Reading an antibody interface with Elongin-B, swap by swap

The starting design is an antibody Fv that sits across a strand and a neighbouring helix of Elongin-B from Muroidea. All structures and binding outcomes here are computed predictions, and none comes from an experiment.

Target: LQASALSVYLMIRRHKTTIFVEAQESSTVLELKLMVEGLLQRPPEQQRLYKNDQLLEDGKTLGECGFTRHTALPHAPATVGLAFGKDAAFEALCIEP

Starting design: VH: QVQLQESGPGLVKPSETLSLTCTVSGFSIDQYFWHWVRQAPGKGLEWLGVINPEGNTNYNTPFTSRLTISVDTSKNQFSLKLSSVTAADTAVYYCAREYSSYIDHWGQGTLVTVSS VL: EIVLTQSPDFQSVTPKEKVTITCRASQSIYNFLHWYQQKPDQSPKLLIKHASRLVSGIPSRFSGSGSGTDFTLTINSLEAEDAATYYCQQNRKNPLTFGQGTKLEIK

Binder residues carry H: for the heavy chain or L: for the light chain, and unprefixed residues belong to the target. Numbering is sequential along each chain and follows no antibody scheme.

Along the strand, H:Gln31, H:Tyr32 and H:Tyr99 gather around Phe20, while H:Ser100, H:Tyr102, L:Lys49 and L:Arg53 make polar contacts with Glu22. Along the helix, L:Tyr30 and L:Phe32 cover Leu34, H:Phe33 lies against Leu39 and Leu40, and L:Arg92 pairs with Glu37. This design is the first running best.

Step 1. H:Glu54 in CDR-H2 hydrogen-bonds to Thr17. L:Arg53 in CDR-L2 hydrogen-bonds to Ser7, forms a salt bridge with Glu22 and rests on Gln24. What does H:Glu54Gln/L:Arg53Ser do?

Result: The pair is predicted to impair binding and is dropped. The variant has no reliable modelled pose. Disturbed polar contacts may be responsible, but neither swap can be singled out.

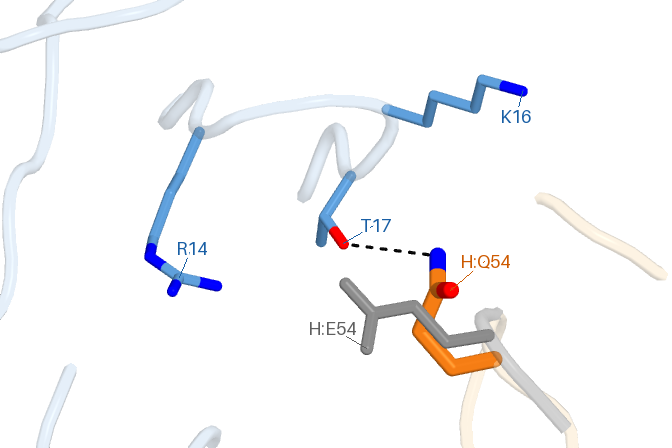
H:Glu54Gln near Arg14, Lys16 and Thr17, with the old side chain gray, the new one orange and target residues blue. In every panel, a dashed line is a polar contact in that particular model; only those that persist from model to model count as bonds in the text.

Step 2. L:Leu96 in CDR-L3 has no lasting contact with the target. How does L:Leu96Phe fare?

Result: Predicted affinity is about the same, and leucine stays. The ring finds no steady partner either, which may explain the indifference, while H:Phe33 loses its contact with Leu39.

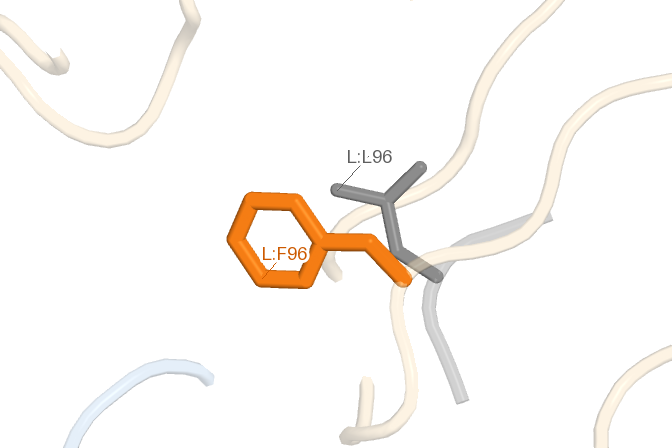
L:Leu96Phe, with no target residue near enough to draw.

Step 3. L:Tyr30 in CDR-L1 leans on Leu34, and L:Arg53 reaches Ser7, Glu22 and Gln24. What follows from L:Tyr30Phe/L:Arg53Asn?

Result: This variant is predicted to bind worse and is set aside. Phenylalanine still meets Leu34, but asparagine only grazes Ala3 and Gln24, and L:Asn94 leaves Gln41. The cost could lie in the missing hydroxyl, the shortened polar side chain or their combination.

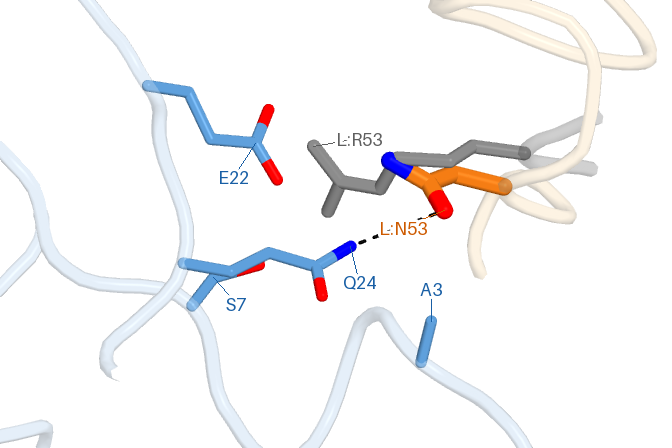
L:Arg53Asn beside Ala3, Ser7, Glu22 and Gln24.

Step 4. H:Glu54 bonds to Thr17, while H:Ser101 in CDR-H3 just brushes Leu39. What is the effect of H:Glu54Ser/H:Ser101Phe?

Result: Predicted affinity is far lower, and neither swap is kept. No dependable pose emerges. A phenyl ring may crowd the helix, and serine may fall short of Thr17, but these possibilities are not separated.

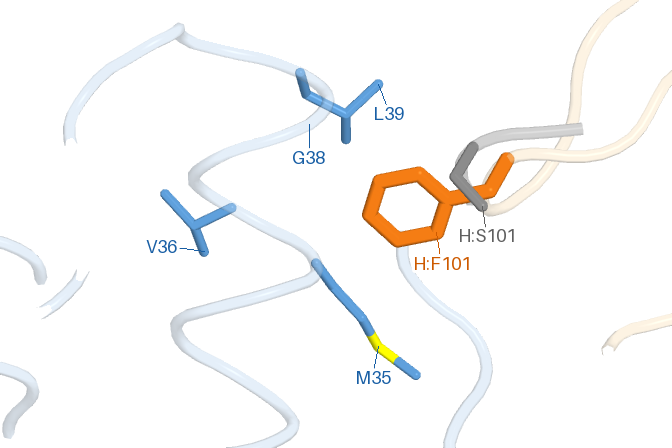
H:Ser101Phe beside Met35, Val36, Gly38 and Leu39.

Step 5. H:Tyr102 in CDR-H3 donates a hydrogen bond to Glu22. What happens with H:Tyr102Val?

Result: This swap alone is predicted to impair binding severely, so tyrosine stays. The variant cannot be placed with confidence. Valine has neither the reach nor the hydroxyl for that bond, a likely cause, although the ring may also support the loop.

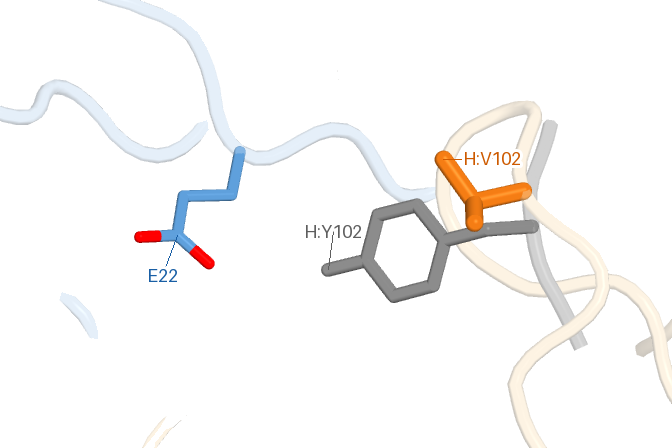
H:Tyr102Val beside Glu22.

Step 6. H:Ser100 in CDR-H3 nestles against Val21 and hydrogen-bonds to the Glu22 backbone, and L:Tyr30 touches Leu34. How does H:Ser100Arg/L:Tyr30Met compare with the running best?

Result: It is predicted to bind far worse and is discarded. Its pose is uncertain. Arginine plausibly needs more room than this spot against the strand offers, though losing the aromatic ring over Leu34 could contribute.

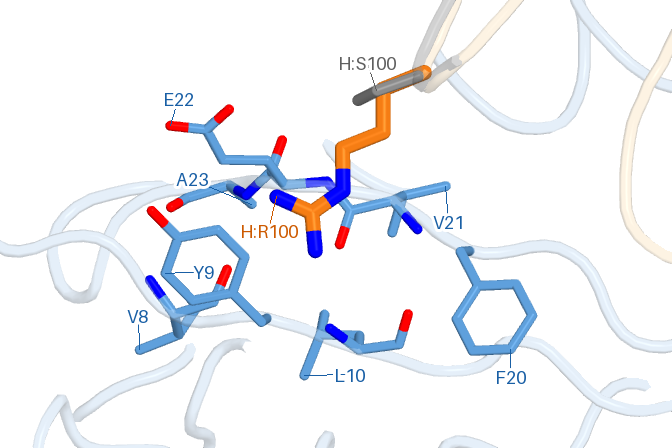
H:Ser100Arg laid onto the earlier design's pose, near Tyr9, Phe20, Val21 and Glu22.

Step 7. H:Asn52 in CDR-H2 makes no steady target contact. What comes of H:Asn52Gln, which lengthens the side chain by a methylene?

Result: The swap is predicted to improve binding and enters the running best. Glutamine lightly touches Thr17, Leu39 and Leu40, and H:Ser101 settles against Met35. H:Glu54 loses its packing against Thr17, as does L:Asn94 against Gln41. The extra reach probably lets the amide approach both strand and helix.

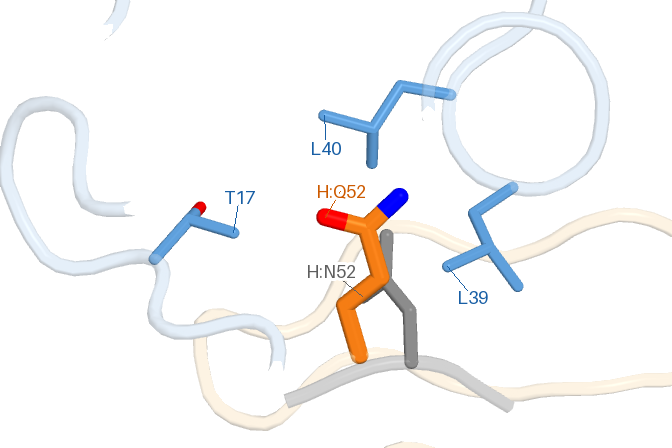
H:Asn52Gln beside Thr17, Leu39 and Leu40.

Step 8. H:Tyr32 in CDR-H1 lies against Phe20, and L:Asn91 in CDR-L3 skims Gly38 and Leu39. What does H:Tyr32Val/L:Asn91Trp bring?

Result: Predicted affinity is much lower, and the pair is dropped. There is no trustworthy pose to inspect. Tryptophan may be too bulky beside the helix, and valine may cover Phe20 less well.

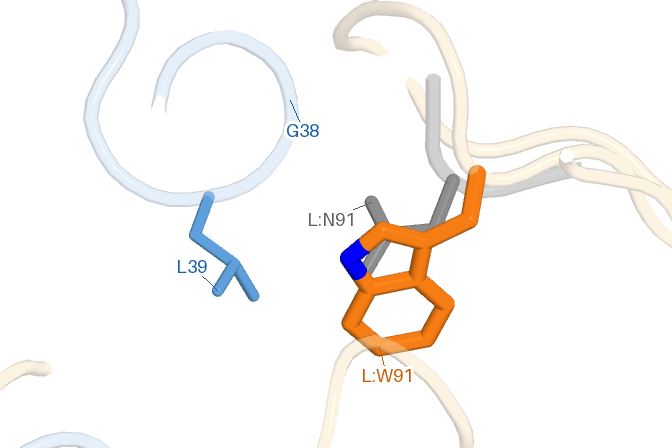
L:Asn91Trp beside Gly38 and Leu39.

Step 9. Neither H:Ile103 in CDR-H3 nor L:Leu96 touches the target consistently. How does H:Ile103Phe/L:Leu96Phe turn out?

Result: The variant is predicted to bind better, and both swaps are carried forward. L:Phe96 now rests on Gly38, and H:Asn58 gains a hydrogen bond to Gln41. H:Phe103 has no steady target contact, so any effect is probably through packing within the antibody. L:Leu96Phe alone is neutral in step 2, but that design also lacks H:Gln52, so the credit stays with the pair.

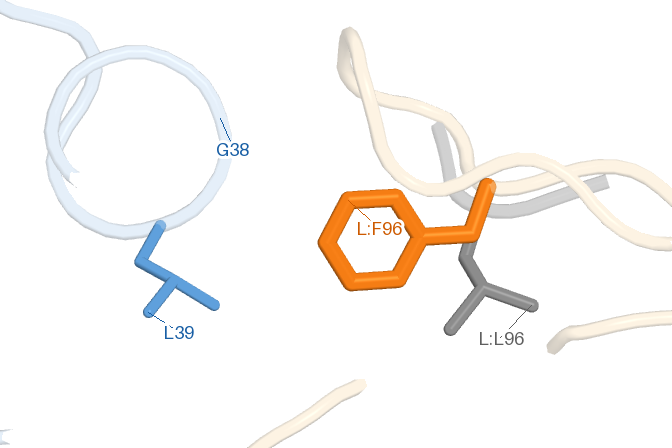
L:Leu96Phe beside Gly38 and Leu39.

Step 10. In the running best, L:Arg53 hydrogen-bonds to the Glu22 backbone and lies along Gln24. What does L:Arg53Met do?

Result: Predicted binding is essentially unchanged, and arginine stays. Methionine lies against Glu22, while H:Tyr99 loses its contact with that residue. A positive charge seems dispensable here.

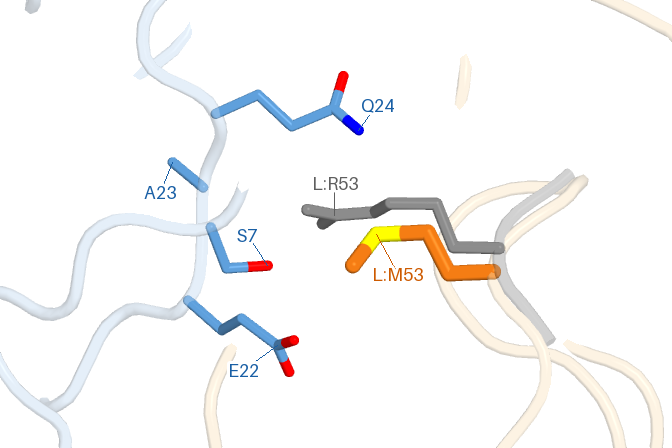
L:Arg53Met beside Ser7, Glu22, Ala23 and Gln24.

Step 11. L:Asn91 now makes only a glancing contact with Gly38. What follows from L:Asn91Ser?

Result: Predicted affinity is higher, making this the running best. Serine also only brushes Gly38, but H:Gln52 gains a hydrogen bond to Thr17 and L:Asn94 returns to Gln41. Contacts lapse between H:Tyr99 and Glu22, L:Asn31 and Glu31, and L:Phe96 and Gly38. A smaller side chain may let the loops settle more comfortably, though this mixed exchange does not clearly explain the gain.

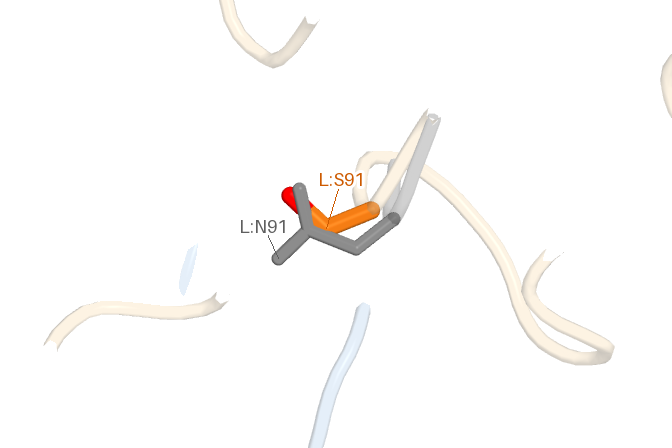
L:Asn91Ser, with no target residue near enough to draw.

Step 12. H:Gln31 in CDR-H1 sits against Phe20. How does H:Gln31Tyr fare?

Result: It is predicted to bind about equally well and is not adopted. Tyrosine also meets Phe20, while L:Arg53 loses its bond to Ser7. An aromatic ring apparently offers little here beyond what glutamine supplies.

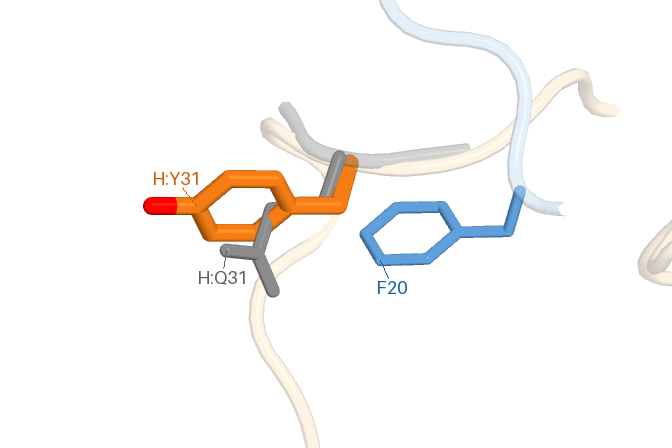
H:Gln31Tyr beside Phe20.

Step 13. L:Asn31 in CDR-L1 is just within reach of the target's Glu31. What happens with L:Asn31Glu?

Result: Predicted affinity holds level, and asparagine stays. The swap brings negative charges close together without an evident penalty, perhaps because water screens them at the rim of the interface.

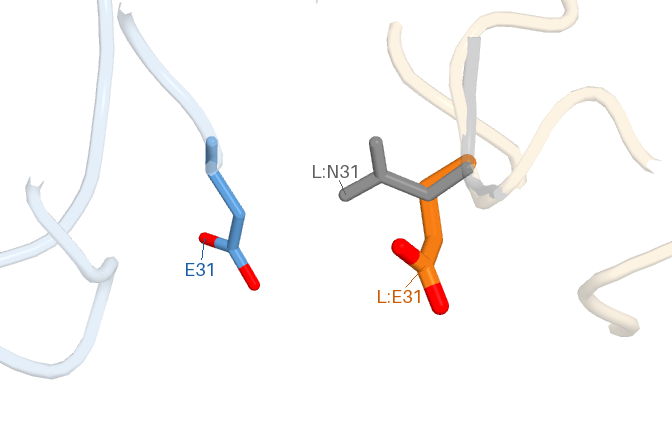
L:Asn31Glu beside the target's Glu31.

Step 14. H:Ser100 shares a main-chain hydrogen bond with Phe20, fits against Val21 and Glu22, and bonds to the Glu22 backbone. L:Ser91 grazes Gly38. What is the effect of H:Ser100Leu/L:Ser91Gln?

Result: The pair is predicted to impair binding greatly, so both serines stay. Leucine keeps the main-chain bond and touches Tyr9, Phe20, Val21 and Glu22, but the bond to the Glu22 backbone is gone. Glutamine skims Gly38 and Leu39. L:Phe96 regains Gly38, while H:Gln52 loses its bond to Thr17 and H:Ser101 leaves Met35. Added bulk at either site may unsettle the fit, and hydrophobic contact may be a poor substitute for the H:Ser100 hydroxyl.

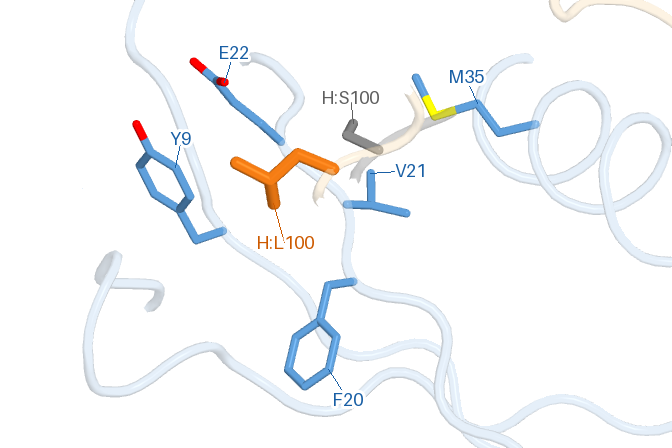
H:Ser100Leu among Tyr9, Phe20, Val21, Glu22 and Met35.

Step 15. L:Arg53 currently bonds to Ser7, pairs its charge with Glu22 and touches Gln24. What comes of L:Arg53His?

Result: Predicted binding hardly moves, and the running best stands. Histidine retains only the Gln24 contact, suggesting that arginine's polar links add little net benefit in this design.

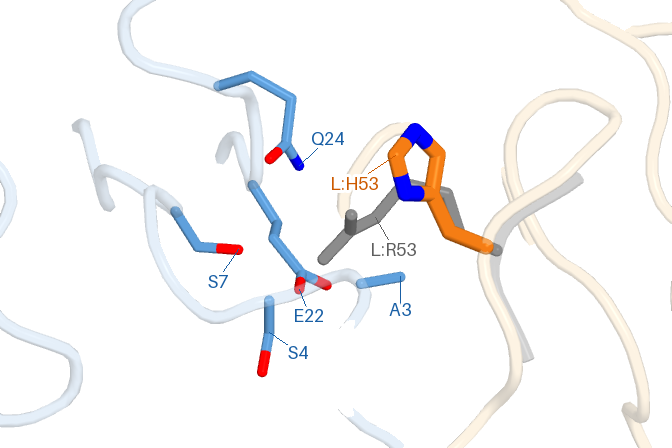
L:Arg53His near Ser7, Glu22 and Gln24.

Step 16. L:Asn94 in CDR-L3 rests against Gln41. How does L:Asn94Gln compare?

Result: Predicted affinity is similar, and the swap is left out. Glutamine hydrogen-bonds to the backbone of Gly38 and Leu39, but H:Gln52 gives up its bond to Thr17. The gain and loss may cancel.

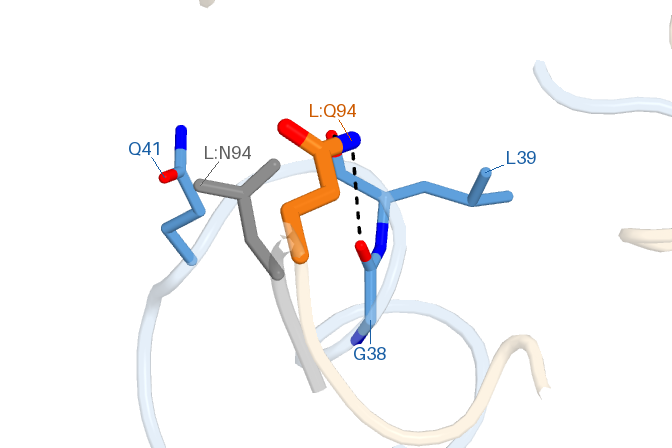
L:Asn94Gln beside Gly38, Leu39 and Gln41.

Step 17. H:Tyr32 still lies against Phe20. What does H:Tyr32Val do by itself?

Result: The variant is predicted to bind worse, so tyrosine stays. Valine still touches Phe20, but the bond from H:Gln52 to Thr17 disappears. A broad ring probably supports this contact better than a short branched side chain, which could account for part of step 8.

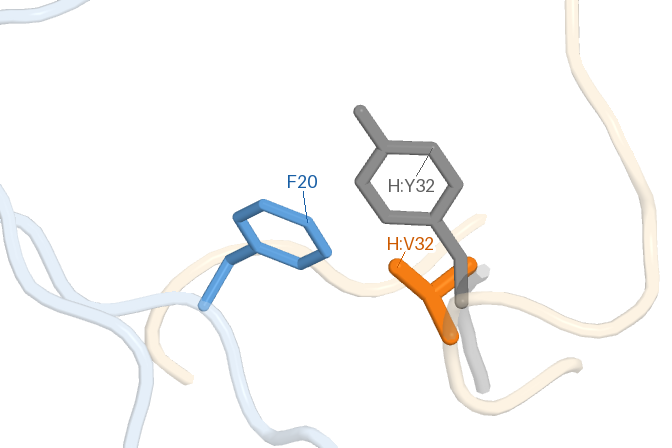
H:Tyr32Val beside Phe20.

Step 18. L:Arg53 engages Ser7, Glu22 and Gln24, and L:Asn94 touches Gln41. How does L:Arg53Glu/L:Asn94Gln turn out?

Result: Predicted affinity is about the same, and neither swap is kept. Glutamate sits near the like-charged Glu22 yet hydrogen-bonds to Gln24. Glutamine again bonds to the Gly38 and Leu39 backbone as H:Gln52 loses its Thr17 bond. Tolerance of even a reversed charge suggests that L:Arg53 is peripheral.

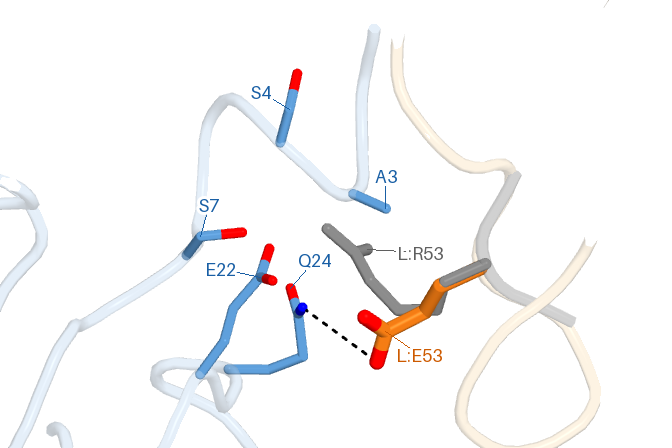
L:Arg53Glu near Ser7, Glu22 and Gln24.

The overall best is the design from step 11, carrying H:Asn52Gln/H:Ile103Phe/L:Asn91Ser/L:Leu96Phe. It is predicted to bind far better than the start, and its interface is modelled with confidence.

Final design: VH: QVQLQESGPGLVKPSETLSLTCTVSGFSIDQYFWHWVRQAPGKGLEWLGVIQPEGNTNYNTPFTSRLTISVDTSKNQFSLKLSSVTAADTAVYYCAREYSSYFDHWGQGTLVTVSS VL: EIVLTQSPDFQSVTPKEKVTITCRASQSIYNFLHWYQQKPDQSPKLLIKHASRLVSGIPSRFSGSGSGTDFTLTINSLEAEDAATYYCQQSRKNPFTFGQGTKLEIK

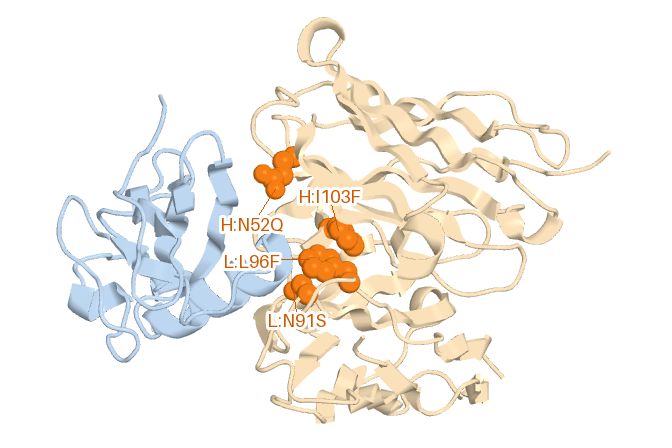
The whole final complex, with the target pale blue, the binder pale orange and side chains that differ from the start as orange spheres.

Along the target's strand, the predictions favor an aromatic H:Tyr32 against Phe20, accompanied by H:Tyr99, and a long hydrogen-bond donor, H:Tyr102, reaching Glu22 alongside L:Lys49. Small, polar H:Ser100 appears suited to the close approach to the backbone, though it is only ever changed together with another residue. Near Thr17, H:Gln52 is preferred to the shorter asparagine and joins H:Glu54 in hydrogen bonding.

Along the helix, the favored design covers Leu34, Met35, Leu39 and Leu40 with the rings of L:Tyr30, L:Phe32, H:Phe33 and L:Phe96, the last adopted together with H:Phe103. It keeps L:Ser91 and H:Ser101 small, pairs L:Arg92 with Glu37 and bonds H:Asn58 to Gln41.

The predictions leave latitude at H:Gln31, L:Asn31, L:Asn94 and, in the later designs, L:Arg53. They argue most directly against trading H:Tyr32 or H:Tyr102 for valine. With the weaker evidence of paired swaps, they also discourage replacing H:Glu54 or L:Tyr30, or putting bulky side chains in place of H:Ser100, H:Ser101 or L:Ser91.